Shaping a minibinder against a Zavarzinia cellulose synthase

The target is a cellulose synthase from Zavarzinia, possibly just one domain of it, and the starting design is a helical minibinder of 64 residues. All structures and binding effects here come from computation, not measurement.

Target: MILPGRAAAPAAEGPEARYRDALFTEGALDPFFAALADEVLVLAGTEDAVAFMRQVGRRLASVMPLGPCDTLEALETAANQALRGRRWGWVRLAEVEAGIRISHGALPVVVTIRTQSALAALLEGLYSTWMHRAGGADHLQARHIAPGEAGTIDLLYGR

Starting design: SEEIEKLKEAIFENLDDMSNSEQFSTLKALFDSFFDALEEGNEEEAYEFAEILEEFLIETMEKR

Predicted starting complex, target first:
Amino acid sequence: MILPGRAAAPAAEGPEARYRDALFTEGALDPFFAALADEVLVLAGTEDAVAFMRQVGRRLASVMPLGPCDTLEALETAANQALRGRRWGWVRLAEVEAGIRISHGALPVVVTIRTQSALAALLEGLYSTWMHRAGGADHLQARHIAPGEAGTIDLLYGR
Amino acid sequence: SEEIEKLKEAIFENLDDMSNSEQFSTLKALFDSFFDALEEGNEEEAYEFAEILEEFLIETMEKR
């Protein structure tokens, strides 16, 4: 199905609203994080770059807090609300034998072979922090699953 | 702010002499400052640090 392009929403008013949109939703974050992933890989090598990007993901979760979530379905809904507001795509959470499978789709940047591990690490930090704040144990982490499905980055939260 | 502008000047005056490790440490510090400002709700400082971050990233990439 092909729809006509949607005009930019007129709701953004004043310089502070445009600043907030540019930082979190419109493009400042998306191309910025791809460039960041490339540069930290050059500056620090893979191990340190992955650790840094994971910390960035943790800080992002802190500035995008989810409300109280008593169920996996509530957590998925809240996460999608936060992601949609910044146009970072969508997420699905599914209980599996090994834990919770996290499927993140429609990232608005091209994920390359070079940057895949760094961008996946950002999502590891984001989802580990969201899961911890929703009641997950401190020692559990979201980790990138290889191979992921086409078009998504998949993580496993658990053992 | 005047303090942040002085920091920006110091960073960019020394950029040509920074090693990759020093550039990485500077980038990390700028990110910490940016997120600290966001978490405090200080949008003016967050904006200032975001501009420094963007400029720093562009400059380090162009040196290659």

The binder rests its second and third helices on a largely helical surface. From the second, Phe24, Leu27, Phe31 and Phe35 meet hydrophobic target residues, while Asp32, Asp36 and Glu39 form salt bridges with the target's Arg59. From the third, Tyr47 touches the target's Tyr19, and Leu57 lies near its Leu36. Each step mutates the best design so far, called the parent sequence.

Step 1. The binder's glutamate 43 goes to tyrosine and leucine 53 to isoleucine. The old residues only graze the target's Tyr19 and Phe32, respectively. The variant's predicted binding outperforms the starting design's, making it the parent sequence. Tyr43 lies against the target's Tyr19, Arg20, Leu23 and Phe24 and makes a backbone hydrogen bond to its Glu16, while Ile53 settles against its Phe32. The ring probably helps by covering nonpolar surface, though the two mutations are not separated.

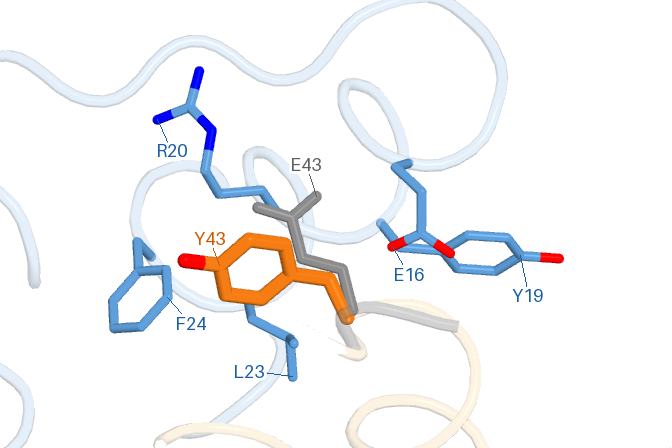
Glutamate 43 to tyrosine near target Glu16, Tyr19, Arg20, Leu23 and Phe24, with the old binder overlaid on the new pose, the old side chain gray, the new one orange and target residues blue. Only one of the repeated predictions is pictured each time, with dashes for its possible hydrogen bonds; a bond that most other predictions lack is treated as absent in the text.

Step 2. Phenylalanine 34 and phenylalanine 49 both go to tyrosine. The first touches the target's Leu29, and the second has no lasting contact. Our model suggests that this does not affect recognition, so the parent sequence stays. Tyr34 keeps the same neighbor and Tyr49 finds none, so the added hydroxyls seem to matter little.

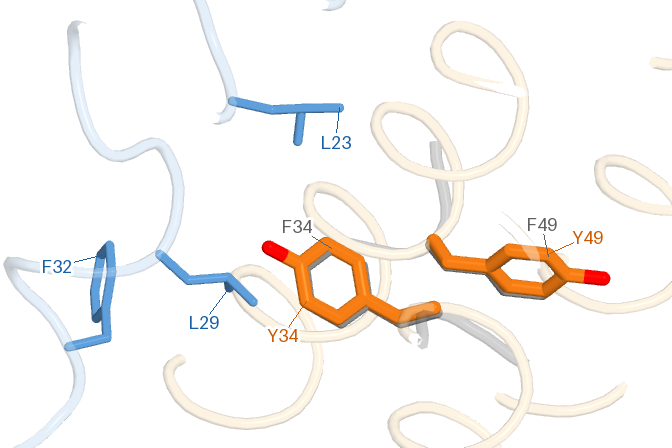
Phenylalanines 34 and 49 to tyrosine, with target Leu23, Leu29 and Phe32.

Step 3. Phenylalanine 35 goes to leucine, and tyrosine 43 back to glutamate. Phe35 covers the target's Val56, Arg59, Leu60 and Val63, while Tyr43 occupies the patch around its Tyr19. These mutations are expected to weaken the complex and are dropped. The binder shifts, Leu35 reaches only the target's Arg59, and Glu43 loses touch. Either missing ring could be responsible.

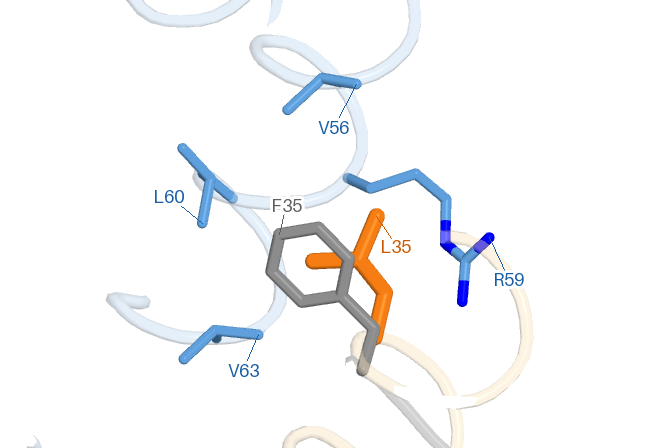
Phenylalanine 35 to leucine, with target Val56, Arg59, Leu60 and Val63.

Step 4. Phenylalanine 24 goes to valine and leucine 57 to alanine. Phe24 sits among the target's Val40, Leu43, Ala44, Asp48 and Phe52, and Leu57 meets its Ala35, Leu36 and Glu39. Following these mutations, the binder is predicted to bind far more weakly, and neither is kept. Val24 retains only the target's Leu43, and Ala57 only its Glu39. Both shorter side chains probably leave hydrophobic space unfilled.

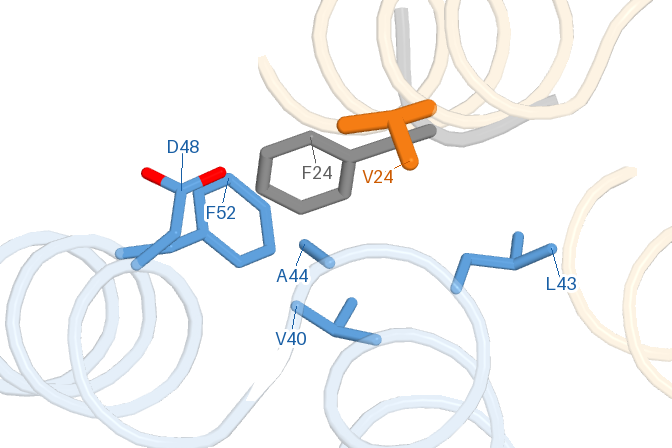
Phenylalanine 24 to valine, with target Val40, Leu43, Ala44, Asp48 and Phe52.

Step 5. Phenylalanine 24, in that same pocket, goes to leucine, and aspartate 36, paired with the target's Arg59, goes to glutamate. Against the parent sequence, the variant is modelled to bind much more weakly and is set aside. Leu24 touches just the target's Leu43 and Ala44, and Glu36 no longer forms the salt bridge. Keeping the hydrophobicity or the charge is apparently not enough when the shape changes.

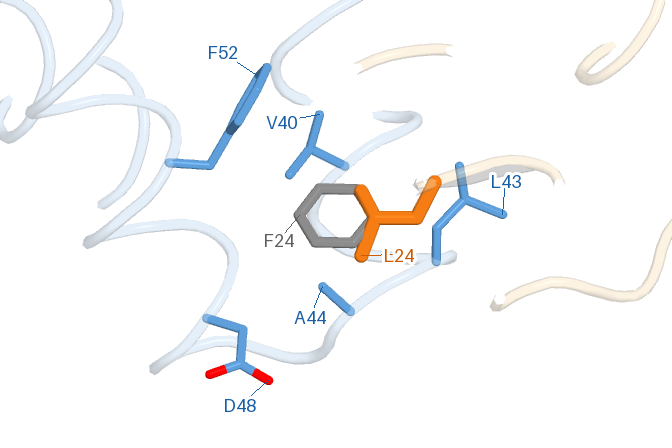
Phenylalanine 24 to leucine, with target Val40, Leu43, Ala44, Asp48 and Phe52.

Step 6. Asparagine 20, beside the target's Leu43, goes to methionine, and methionine 61, beside its Ala35, goes to lysine. With both introduced, the predicted verdict is no change, and the parent sequence stands. Met20 adds the target's Val42, while Lys61 gives up its Ala35 and merely brushes its Glu39. A small gain and a small loss may cancel.

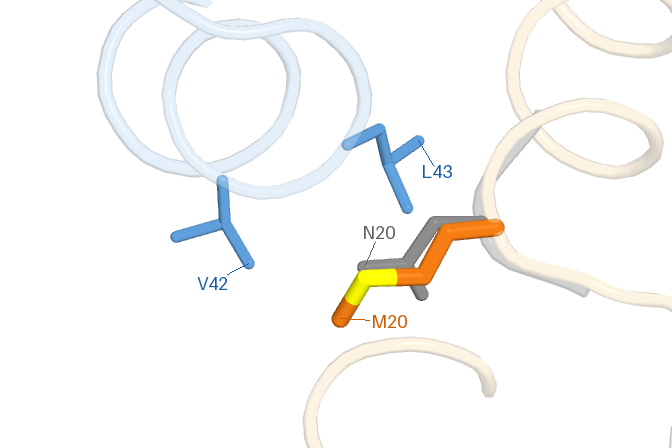
Asparagine 20 to methionine, with target Val42 and Leu43.

Step 7. Tyrosine 43, on the patch around the target's Tyr19, goes to threonine, and glutamate 54, which skims its Phe32, goes to aspartate. The variant's computed binding underperforms the parent sequence's, so it is discarded. The binder moves, Thr43 holds no contact, and Asp54 only grazes the target's Tyr19 and Phe32. As in step 3, losing the tyrosine is a plausible cause.

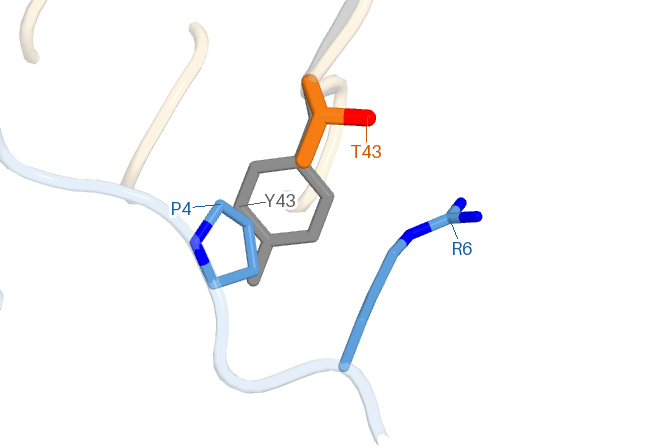
Tyrosine 43 to threonine, with target Pro4 and Arg6 and the old binder overlaid on the new pose.

Step 8. Phenylalanine 31 goes to arginine and threonine 60 to glutamate. Phe31 touches the target's Leu36, Phe52 and Val56, and Thr60 hydrogen-bonds to its Glu39. The model suggests that recognition is about the same, and neither mutation is retained. In a shifted pose, Arg31 lies along the target's Phe52, Gln55 and Val56 and hydrogen-bonds to the Phe52 backbone. Its long stem may partly replace the ring, and the new bond may offset placing Glu60 near the target's like-charged Glu39.

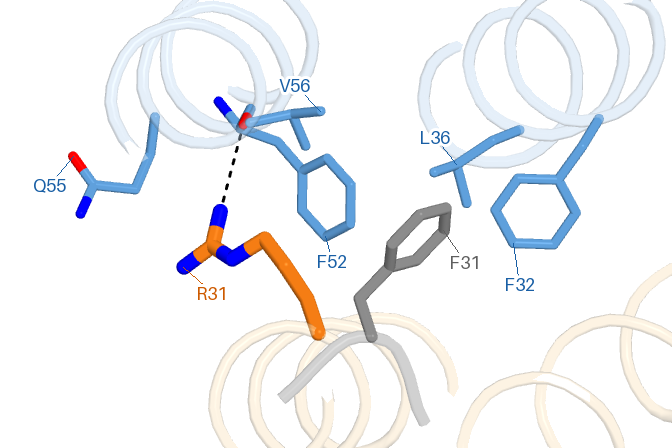
Phenylalanine 31 to arginine, with target Phe32, Leu36, Phe52, Gln55 and Val56.

Step 9. Aspartate 32 goes to tryptophan and glutamate 39 to tyrosine. Both acids form salt bridges with the target's Arg59. The pair is expected to weaken the complex greatly and is not kept. Trp32 spreads over the target's Phe52, Gln55, Val56 and Arg59, but Tyr39 finds no partner, and the binder's Tyr43 loses several contacts. The added surface apparently cannot replace the charge pairing.

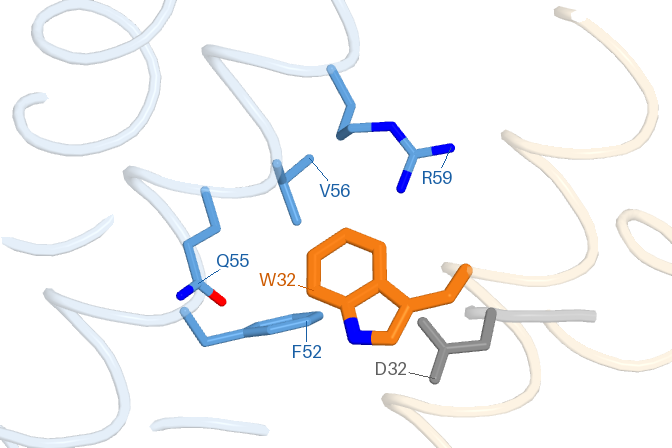
Aspartate 32 to tryptophan, with target Phe52, Gln55, Val56 and Arg59.

Step 10. Phenylalanine 34, against the target's Leu29, goes to tyrosine, and glutamate 54, just within reach of its Phe32, goes to lysine. Following these mutations, the binder is predicted to bind more strongly and becomes the parent sequence. Tyr34 keeps its contact, while Lys54 lies across the target's Leu29 and Phe32 and hydrogen-bonds to the backbone of its Gly27. Lysine's nonpolar stem and amine tip suit such a loop edge. Step 2 hints that Tyr34 does little, though the lysine is never tested alone.

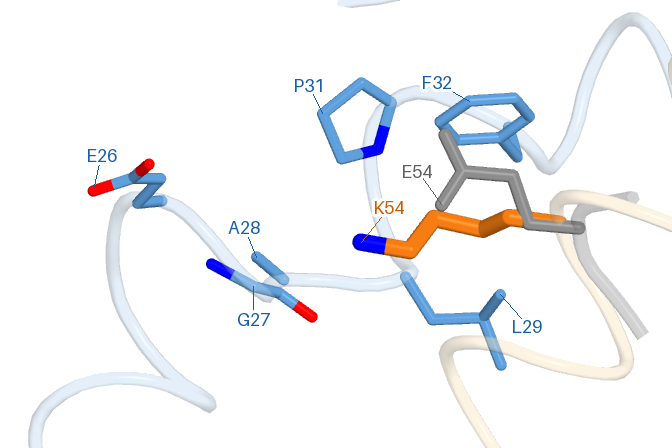
Glutamate 54 to lysine, with target Glu26, Gly27, Ala28, Leu29, Pro31 and Phe32.

Step 11. Tyrosine 47 goes to tryptophan and lysine 54 to arginine. Tyr47 touches the target's Tyr19, Ala22 and Leu23, and Lys54 has the loop contacts just described. The variant and the parent sequence are modelled to bind about equally, so nothing is carried forward. The binder repositions, with Trp47 on the target's Thr25 and Ala28 and Arg54 on its Phe32. The Gly27 hydrogen bond is gone, so new packing may be able to substitute for it.

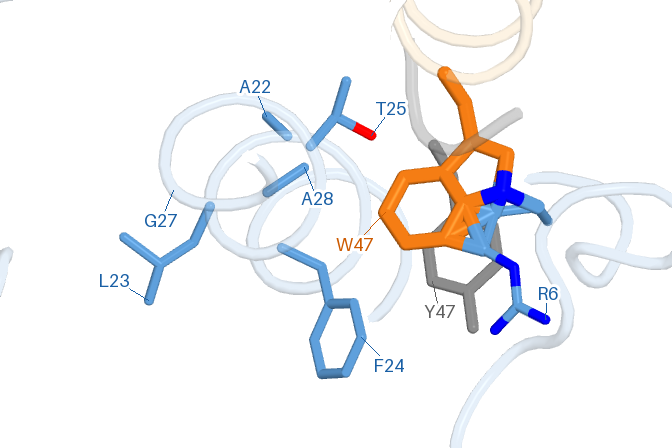
Tyrosine 47 to tryptophan, with target Ala22, Leu23, Phe24, Thr25, Gly27 and Ala28.

Step 12. Phenylalanine 35, on the patch around the target's Leu60, goes to arginine. Arginine 64, which pairs with the target's Glu39, touches its Val42 and lies near its Arg114, goes to phenylalanine. The predicted verdict is severe impairment, and the variant is dropped. It cannot be placed reliably, so its contacts are unknown. A positive charge on a hydrophobic patch beside the target's Arg59 could be costly, as could the lost salt bridge.

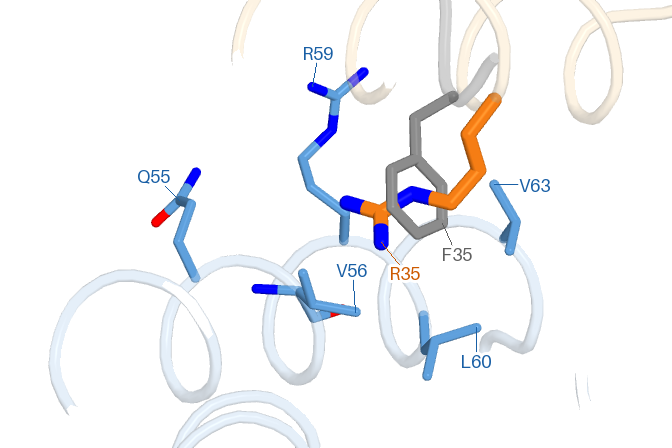
Phenylalanine 35 to arginine, with target Gln55, Val56, Arg59, Leu60 and Val63 and the variant overlaid on the earlier pose.

Step 13. Glutamate 44 goes to lysine and glutamate 51 to phenylalanine. Glu44 touches the target's Tyr19 and makes a backbone hydrogen bond to its Glu16 despite their like charges, while Glu51 grazes its Gly27. Predicted binding parallels that of the parent sequence, which remains. Lys44 keeps those contacts without the repulsion, and Phe51 rests on the target's Glu26 and Gly27. The contacts do not explain why this brings no gain.

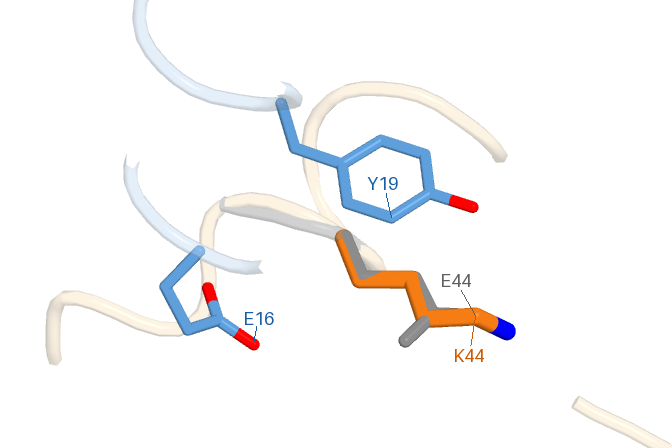
Glutamate 44 to lysine, with target Glu16 and Tyr19.

Step 14. Phenylalanine 24, in the pocket by the target's Phe52, goes to tyrosine, and glutamate 45, which has no stable contact, goes to lysine. Our model suggests that this hinders recognition, and both are discarded. Tyr24 keeps the pocket contacts except the target's Asp48, and Lys45 stays unengaged. The pocket may accommodate a hydroxyl poorly, though the charge reversal could also contribute.

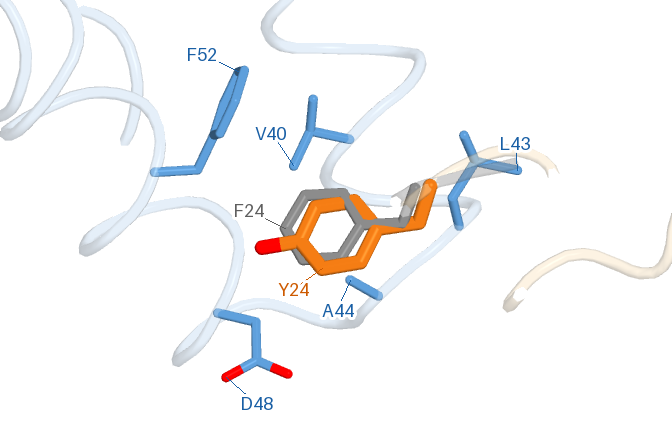
Phenylalanine 24 to tyrosine, with target Val40, Leu43, Ala44, Asp48 and Phe52.

Step 15. Lysine 54 and leucine 57 both go to phenylalanine. Lys54 meets the target's Gly27, Leu29 and Phe32, and Leu57 its Phe32, Leu36 and Glu39. The complex is expected to be much weaker, so the parent sequence stays. Phe54 retains only the target's Phe32. Phe57 keeps the same neighbors, but the binder's Phe31 and Tyr43 lose contacts, suggesting that the added bulk disturbs the wider fit.

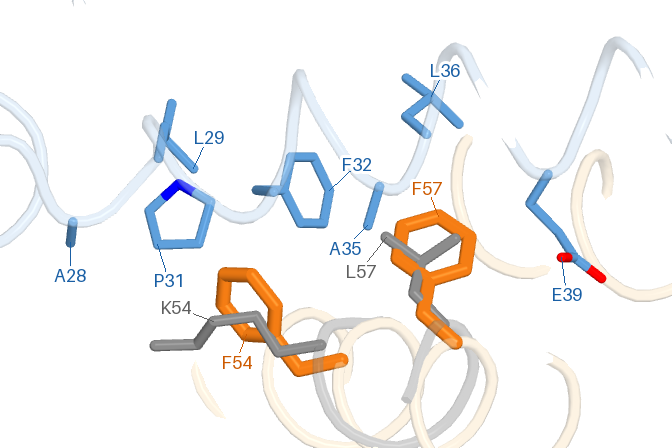
Lysine 54 and leucine 57 to phenylalanine, with target Leu29, Phe32, Ala35, Leu36 and Glu39.

Step 16. Glutamate 39, paired with the target's Arg59, goes to tryptophan, and asparagine 42, which brushes its Glu16, goes to isoleucine. Following these mutations, the binder is predicted to bind more weakly, and neither is kept. Trp39 meets the target's Ser62 instead, and Ile42 has no partner. As in step 9, the missing salt bridge is a likely cause.

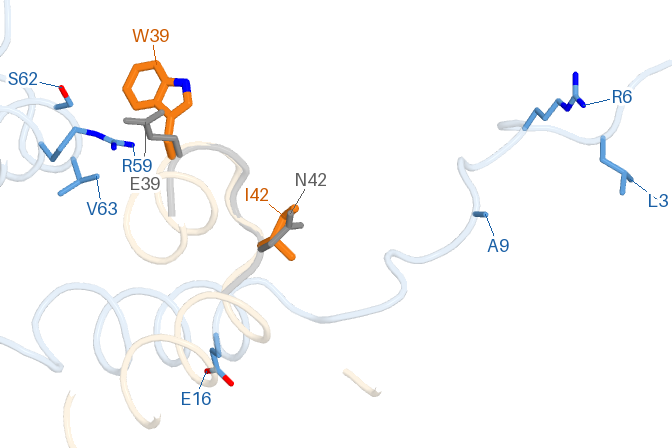
Glutamate 39 to tryptophan and asparagine 42 to isoleucine, with target Glu16, Arg59, Ser62 and Val63.

Step 17. Glutamate 40, which makes no lasting contact, and isoleucine 58, against the target's Phe32, both go to methionine. The variant is modelled to bind about as well as the parent sequence, which is retained. Neither methionine engages, and the binder shifts, loosening its Tyr43 and Leu57. The contacts do not show why these losses are tolerated.

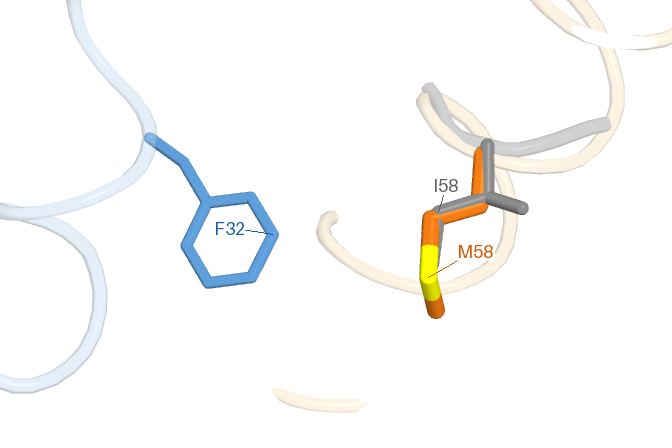
Isoleucine 58 to methionine, with target Phe32.

The best design overall comes from step 10 and carries Tyr34, Tyr43, Ile53 and Lys54. It is predicted to bind far better than the starting design, with a confidently modelled interface.

Final design: SEEIEKLKEAIFENLDDMSNSEQFSTLKALFDSYFDALEEGNYEEAYEFAEIIKEFLIETMEKR

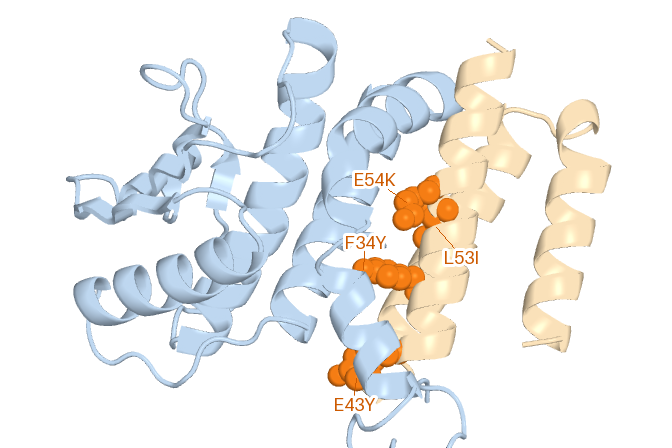
The final complex, with the target pale blue, the binder pale orange and side chains that differ from the start as orange spheres.

Since the mutations came in pairs, what this target wants at any one position is an inference. The predictions favor phenylalanine at binder position 24, between the target's Val40 and Phe52, and at 35, over its Val56, Leu60 and Val63. They favor tyrosine at 43 against the target's Tyr19 and Leu23, and a medium-sized leucine at 57 by its Leu36. Among charged residues, they favor the binder's Asp32, Asp36 and Glu39 around the target's Arg59, and lysine at 54 reaching toward its Gly27 loop. Binder positions 20, 31, 44 and 47 appear more forgiving. The predictions argue against shrinking the rings at 24, 35 and 43, adding a hydroxyl at 24 or a positive charge at 35, crowding 54 and 57 with aromatics, or trading the acids around the target's Arg59 for bulk.